Student: The target is threonylcarbamoyl-AMP synthase from Pseudomonadota: MLNQTEAIDTLKKGGIIAYPTEAVFGLGCDPDNLASVTRLLSIKKRPSNKGLILIAASWEQLQPYLKFPTDAQLKTLMRSWPGPVTWLVPARDTVSALVKGEHTTLAVRITAHPIARELCQQFNKPLISTSANYLSEPPCRSAEEVAEVFKNEIDYIVQGETNSLARPTEIRDLLSGKIVRG

The starting minibinder is: GLSEEQFREFRERVEEAFQDFLDKAREEEPDFDFDEVFRQFESFVDKSRGNTVDVIYIYFEEFLTDLYLDLRDLFDLFREFYERLNDLVEEFR

Co-folded model of the target and the binder:
Amino acid sequence: MLNQTEAIDTLKKGGIIAYPTEAVFGLGCDPDNLASVTRLLSIKKRPSNKGLILIAASWEQLQPYLKFPTDAQLKTLMRSWPGPVTWLVPARDTVSALVKGEHTTLAVRITAHPIARELCQQFNKPLISTSANYLSEPPCRSAEEVAEVFKNEIDYIVQGETNSLARPTEIRDLLSGKIVRG
Amino acid sequence: GLSEEQFREFRERVEEAFQDFLDKAREEEPDFDFDEVFRQFESFVDKSRGNTVDVIYIYFEEFLTDLYLDLRDLFDLFREFYERLNDLVEEFR
Repeated sequence: MLNQTEAIDTLKKGGIIAYPTEAVFGLGCDPDNLASVTRLLSIKKRPSNKGLILIAASWEQLQPYLKFPTDAQLKTLMRSWPGPVTWLVPARDTVSALVKGEHTTLAVRITAHPIARELCQQFNKPLISTSANYLSEPPCRSAEEVAEVFKNEIDYIVQGETNSLARPTEIRDLLSGKIVRG
Repeated sequence: GLSEEQFREFRERVEEAFQDFLDKAREEEPDFDFDEVFRQFESFVDKSRGNTVDVIYIYFEEFLTDLYLDLRDLFDLFREFYERLNDLVEEFR
């Protein structure tokens, strides 16, 4: 079990971290620190009107950002989680447009990746998750690639590996029940 | 990874499938800048050169996730494209 003290300290200070996820490295920050989210979007050169993904270790971490699902919907979500499934779930009106973009839903996942899950557990909040790449570039798959690509723009790079044999993540829409990729 | 000949064929077919997707998407979202999206996709595919098709597929998933987050109302079109992509990946695997 890795001690994530430095990554957590970085997040608490509003820094940007890079960390492994199921398939690729992601960039992340505190979703409630809007200056951090803005800086992350700037690094990515990503328009602020687009949405970002939240990853978490538990439903309890996600619930403050989401409208209450029905019991049937919650059962459906939890059957897939923890796992490589990202759901579009209705977002609370209080969620910043910097995080949900111009949408009424938020993309969320309870991750099964051991390092990403531990980060969320120790931070005790969800993390912003976006692929570790510049626009139109392939995403980084290792900490070494992150360091080479981003140089000193990332405040802390969590060491670890992606799930090299993991299936690509799925995206599902909770309201329609449709599967984008499966 | 894919040989240069295999990559050239893969690229041609995936870009054709993506252009078909974008043509349909333009009918639903006529004011969205799909020409820029296609240019980004072309650049992205070219930079995937030298990889196995399985790695390229992972890269496509990440690119398409970002695009889907922008175009959430076009869910059925994304699913159709993913089905074609899966078939193509299997063919080149």

Every structure and binding outcome discussed here comes from computational prediction rather than measurement.

In the first trial, what does E61H do in the binder's third helix?

Tutor: Predicted binding is much stronger, and the change is kept. Glutamate forms a salt bridge with target R181 and hydrogen bonds with target T169, including its backbone. Histidine gives up the salt bridge but still bonds to T169 and lies against target P168 and R181. Meanwhile, binder D66 replaces D70 as the charge partner of target K50. A polar ring may suit this spot, though the contacts don't explain so large a gain.

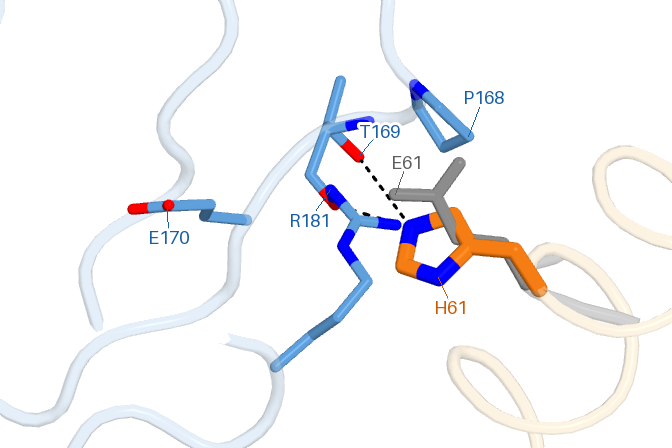
E61H beside target P168, T169 and R181, with the old side chain gray, the new one orange and target residues blue. Dashes in these pictures mark polar contacts in a single prediction; some don't hold up in repeat predictions, and the text doesn't count them.

Student: What about Y59I, in the same helix?

Tutor: It is predicted to be deleterious compared with the best design so far, so Y59 stays. Tyrosine covers target P138, P139 and R141 and hydrogen bonds to that arginine. Isoleucine reaches only P138, suggesting that a short, branched side chain cannot span this patch.

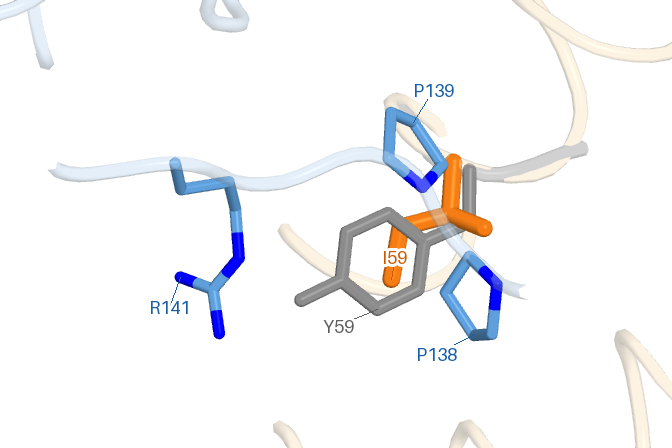
Y59I with target P138, P139 and R141.

Student: How does R72E fare, in the loop after that helix?

Tutor: The design is far less likely to bind, by the model. Arginine rests against target L88 and H103 and hydrogen bonds to target T105, including its backbone. With glutamate, the binder cannot be placed reliably, so there are no new contacts to read. Losing a long hydrogen bond donor is a plausible cause.

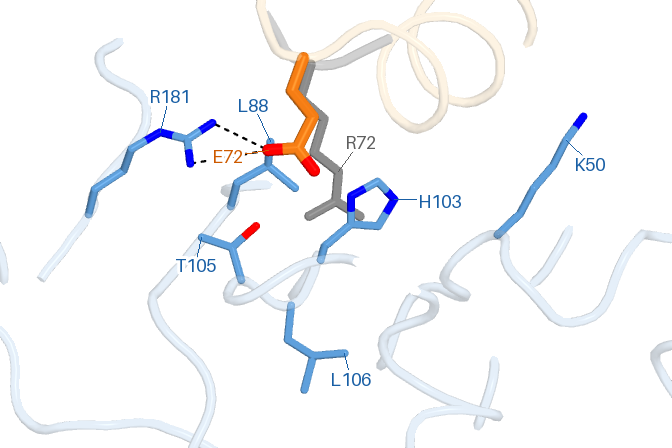
R72E near target L88, H103 and T105.

Student: And L69Y, back in the third helix?

Tutor: Predicted binding is much weaker. Leucine touches target I53, and its backbone bonds to target H103. Tyrosine loses both interactions and meets target L88 and A107 instead, while binder Q40, F44 and Y68 also lose contacts. The ring may be too bulky to sit here without shifting the binder.

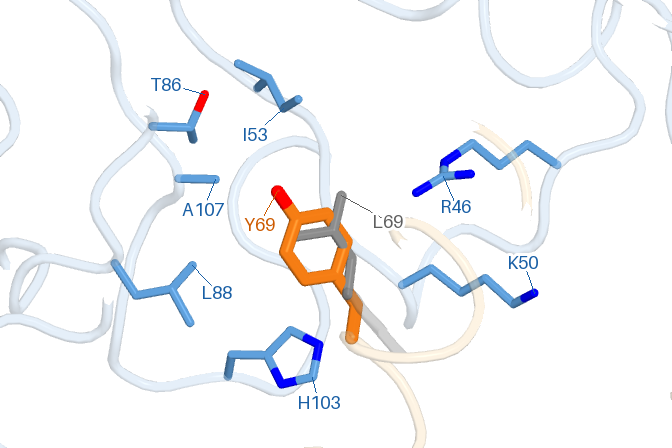
L69Y among target I53, L88, H103 and A107.

Student: What happens when Y59D and H61E are made together in that helix?

Tutor: The pair is predicted to be strongly deleterious. Aspartate forms a salt bridge with target R141 and still touches P139, but loses P138. Glutamate at binder position 61 retains only target P168, without the bonds to T169. H61E undoes the earlier gain and probably contributes, but this trial doesn't isolate the effect of Y59D.

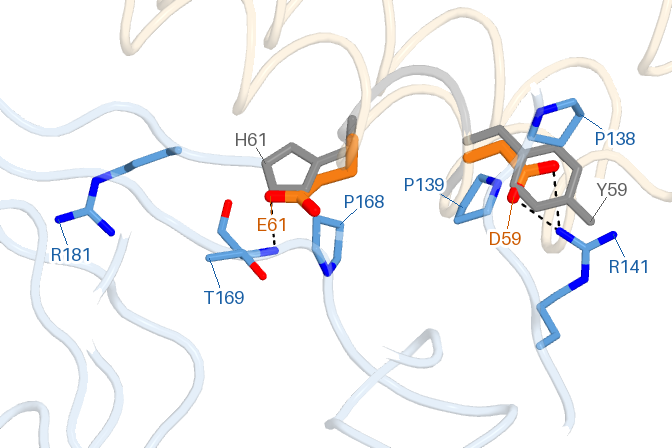
Y59D and H61E with target P138, P139, R141, P168, T169 and R181.

Student: What does R72L do in the loop?

Tutor: It weakens predicted binding, so R72 remains. Leucine still touches target H103, but loses target L88 and the hydrogen bonds to T105. Hydrocarbon alone seems to replace only part of arginine, whose length and polar tip both appear useful.

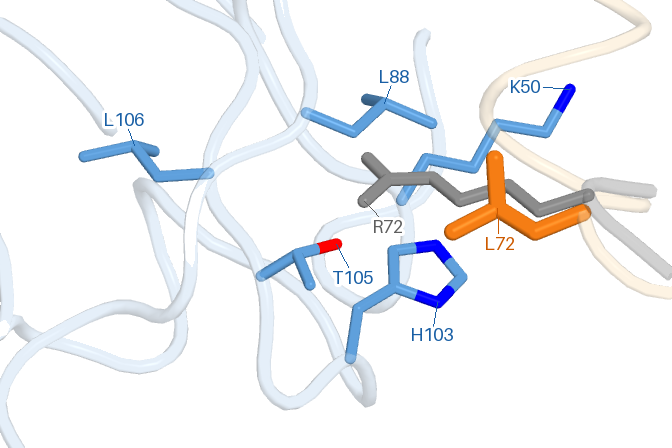
R72L beside target L88, H103 and T105.

Student: How about Y59R with D70E, both in the third helix?

Tutor: By the model, this variant is far less likely to bind. In the best design so far, Y59 covers the target's P138, P139 and R141, while D70 touches target K50. The variant has no dependable placement. An arginine might be repelled by target R141, but the two changes cannot be separated here.

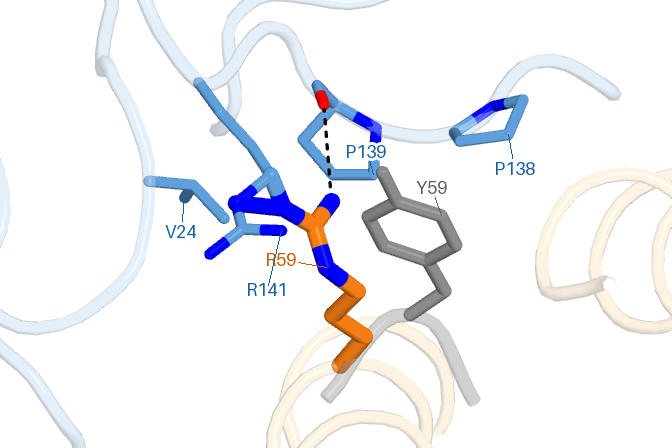
Y59R near target V24, P138, P139 and R141.

Student: And Y59K on its own?

Tutor: Predicted binding is again much weaker, and the model cannot settle on a bound arrangement. This time position 59 alone is responsible. A flexible, positive side chain is probably a poor substitute for a ring lying over two target prolines and beside a target arginine.

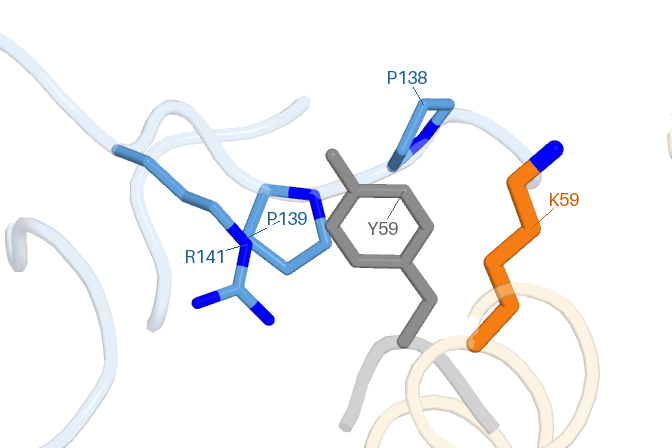
Y59K with target P138, P139 and R141.

Student: Moving to the fourth helix, what does F78Q do?

Tutor: It is predicted to be neutral and is not carried forward. Phenylalanine only grazes target V180, and glutamine makes fuller contact. Binder H61 and T65 gain hydrogen bonds to target R181, while H61 loses its bond to the target's T169 backbone and binder D66 loses its salt bridge to target K50. These shifts may cancel out.

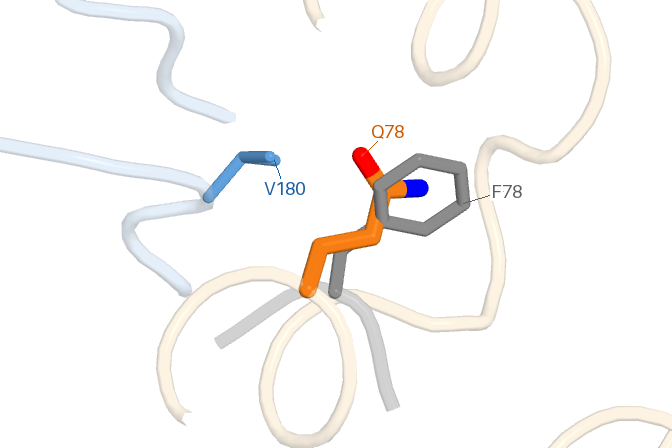
F78Q next to target V180.

Student: What is the outcome of Y59E, in the third helix?

Tutor: The change is predicted to be strongly deleterious. Glutamate makes a salt bridge with target R141 and still meets P139, but leaves P138. Binder V55 also loses target R141, and binder F44 loses target S136. Complementary charge apparently cannot make up for the surface the ring covers, perhaps because shielding a carboxylate from water is costly.

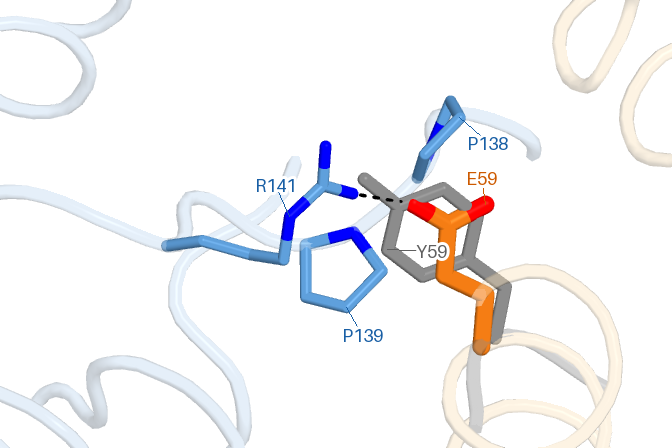
Y59E beside target P138, P139 and R141.

Student: And Y59F?

Tutor: Predicted binding is about the same, and tyrosine stays. Phenylalanine keeps the contacts with target P138, P139 and R141, losing only the hydrogen bond. Set beside the other changes at this position, that suggests the aromatic ring matters much more than its hydroxyl. Flat aromatic faces often stack well against proline.

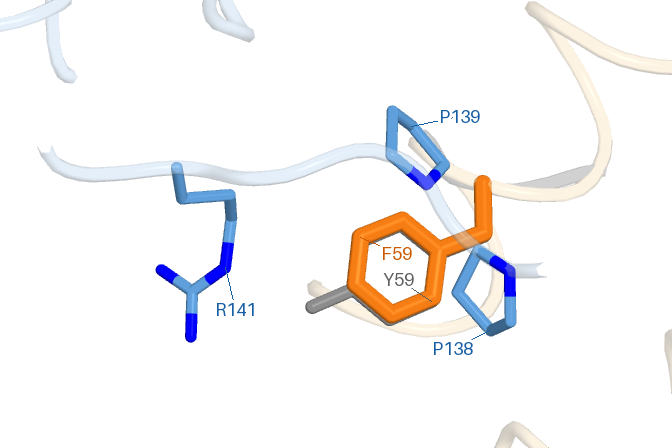
Y59F with target P138, P139 and R141.

Student: What does D70W do near the end of that helix?

Tutor: The design is about as likely to bind, by the model, so D70 is retained. Aspartate touches target K50. Tryptophan does too, while also reaching target P47 and N49 and hydrogen bonding to the latter. The position evidently has room for a large side chain, but the added contacts bring no clear advantage.

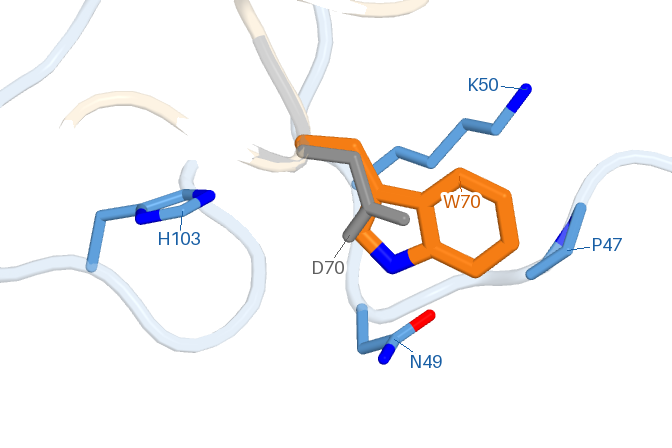
D70W near target P47, N49 and K50.

Student: How does Y82F fare, in the fourth helix?

Tutor: It is predicted to be neutral and isn't adopted. Either ring lies against target V180 and R181. The tyrosine hydroxyl makes no hydrogen bond to the target, which may be why removing it matters so little.

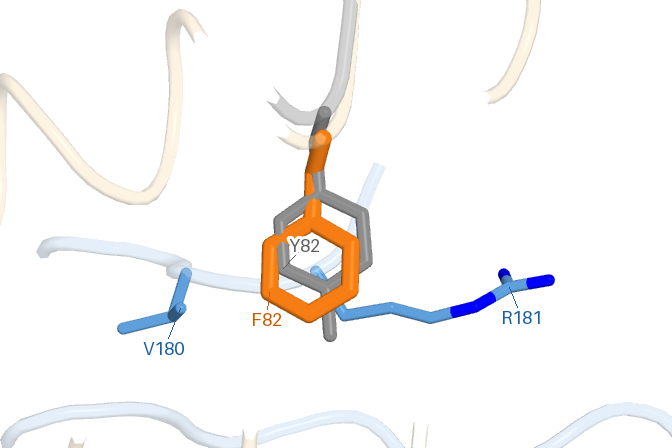
Y82F beside target V180 and R181.

Student: What about L69Q, in the third helix?

Tutor: Predicted binding is weaker, so leucine stays. Glutamine preserves the backbone bond to target H103 but loses target I53. Nearby, binder Y68 loses target L88 and I171, and binder R72 loses its bond to the target's T105 backbone. Together with L69Y, this points to a site suited to a medium-sized, nonpolar side chain.

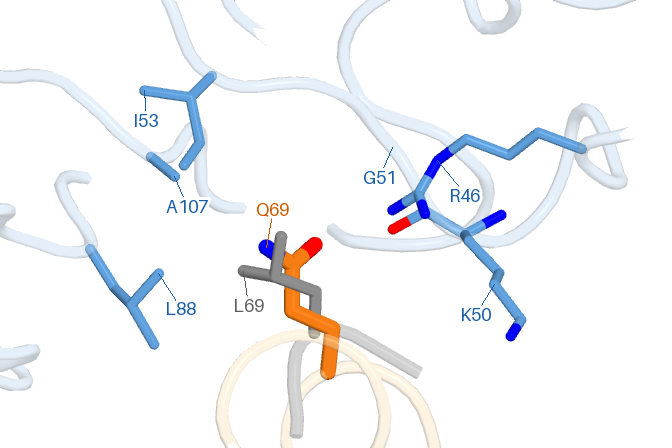
L69Q among target K50, I53, L88 and A107.

Student: What happens with R79N, in the fourth helix?

Tutor: The design is far more likely to bind, by the model, and R79N joins E61H in the best design so far. Arginine only brushes target I179 and V180, whereas asparagine hydrogen bonds to the backbone of target I179 and R181. Its short amide can both donate and accept hydrogen bonds, which probably suits the backbone groups along this strand.

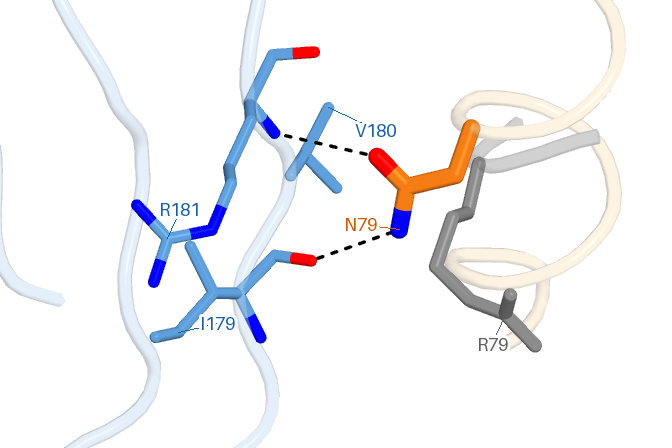
R79N with target I179, V180 and R181.

Student: On that design, how do F44L in the second helix and E62V in the third fare together?

Tutor: They are predicted to be beneficial, and both are kept. Phenylalanine touches target S136, E137 and P138, while leucine touches only P138. Valine meets target V24 and P139, just as glutamate does. Binder Y57 loses target P168, and binder Y59 loses its bond to target R141, so the contacts don't explain the gain. Removing a charge beside nonpolar residues could help, but neither change can be credited separately.

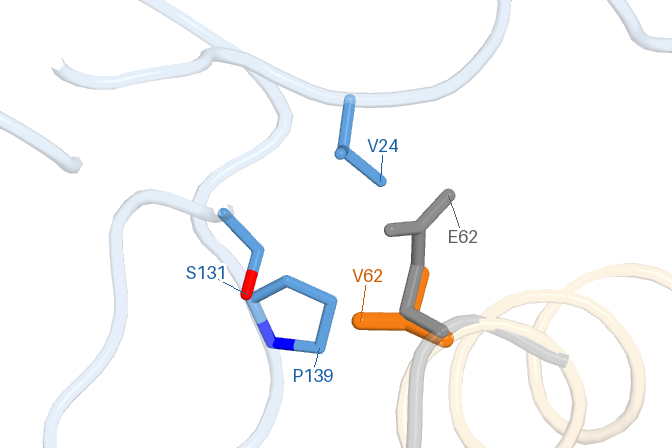
E62V near target V24, S131 and P139.

Student: What does L44I then do, in the second helix?

Tutor: Predicted binding is essentially unchanged, and leucine stays. Isoleucine keeps target P138 and adds S136 and E137, while binder S43 gains a hydrogen bond to the target's S136 backbone. Touching more of this target loop seems to add little.

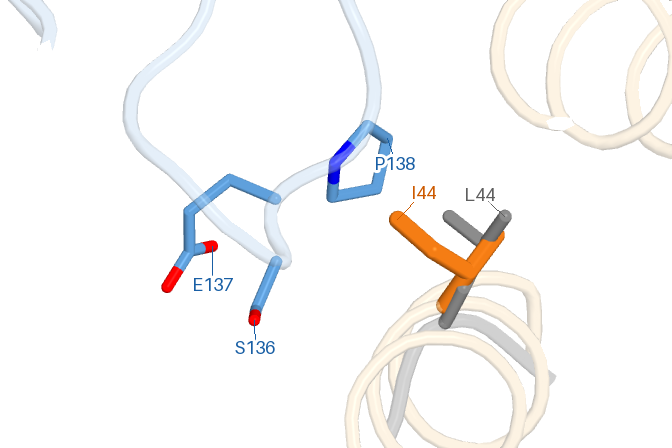
L44I beside target S136, E137 and P138.

Student: And S43H, next to it?

Tutor: That change is predicted to be neutral and is left out. Serine makes only glancing contact with target S136. Histidine rests against it and hydrogen bonds to target E137, but binder K47 loses its contact and salt bridge with E137. One polar interaction may simply replace another.

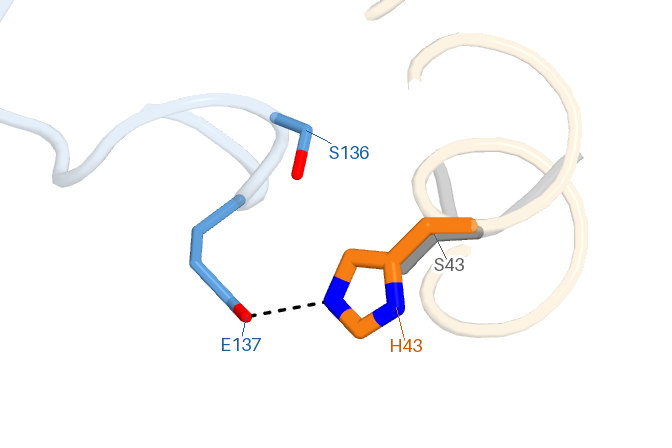
S43H with target S136 and E137.

Student: Which design is best overall?

Tutor: The one carrying F44L, E61H, E62V and R79N. Its predicted binding is much stronger than the starting design's, and its interface is modelled with confidence. Its sequence is: GLSEEQFREFRERVEEAFQDFLDKAREEEPDFDFDEVFRQFESLVDKSRGNTVDVIYIYFHVFLTDLYLDLRDLFDLFNEFYERLNDLVEEFR

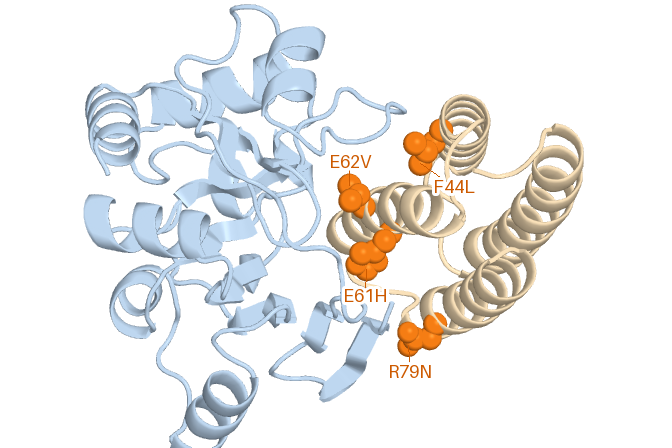
The whole final complex, with the target pale blue, the binder pale orange and the side chains that differ from the start as orange spheres.

Student: So what does this target want from a binder?

Tutor: The predictions favor an interface carried by the binder's third helix, the following loop and the fourth helix. For nonpolar fit, they favor an aromatic ring at binder position 59 over target P138 and P139, and leucine at 69 against target I53 and I171. For hydrogen bonding, they favor arginine at 72 reaching target T105, and asparagine at 79 meeting the backbone of target I179 and R181. Histidine is preferred to glutamate at 61, although its earlier contacts are not evident in the final complex. Leucine at 44 and valine at 62 are supported only as a pair.

Binder positions 43, 70, 78 and 82 tolerate the single changes tried, as 44 tolerates isoleucine. The predictions argue against charged or short side chains at 59, bulky or polar ones at 69, and glutamate or leucine at 72. An extra salt bridge or a wider contact does not by itself mean stronger predicted binding.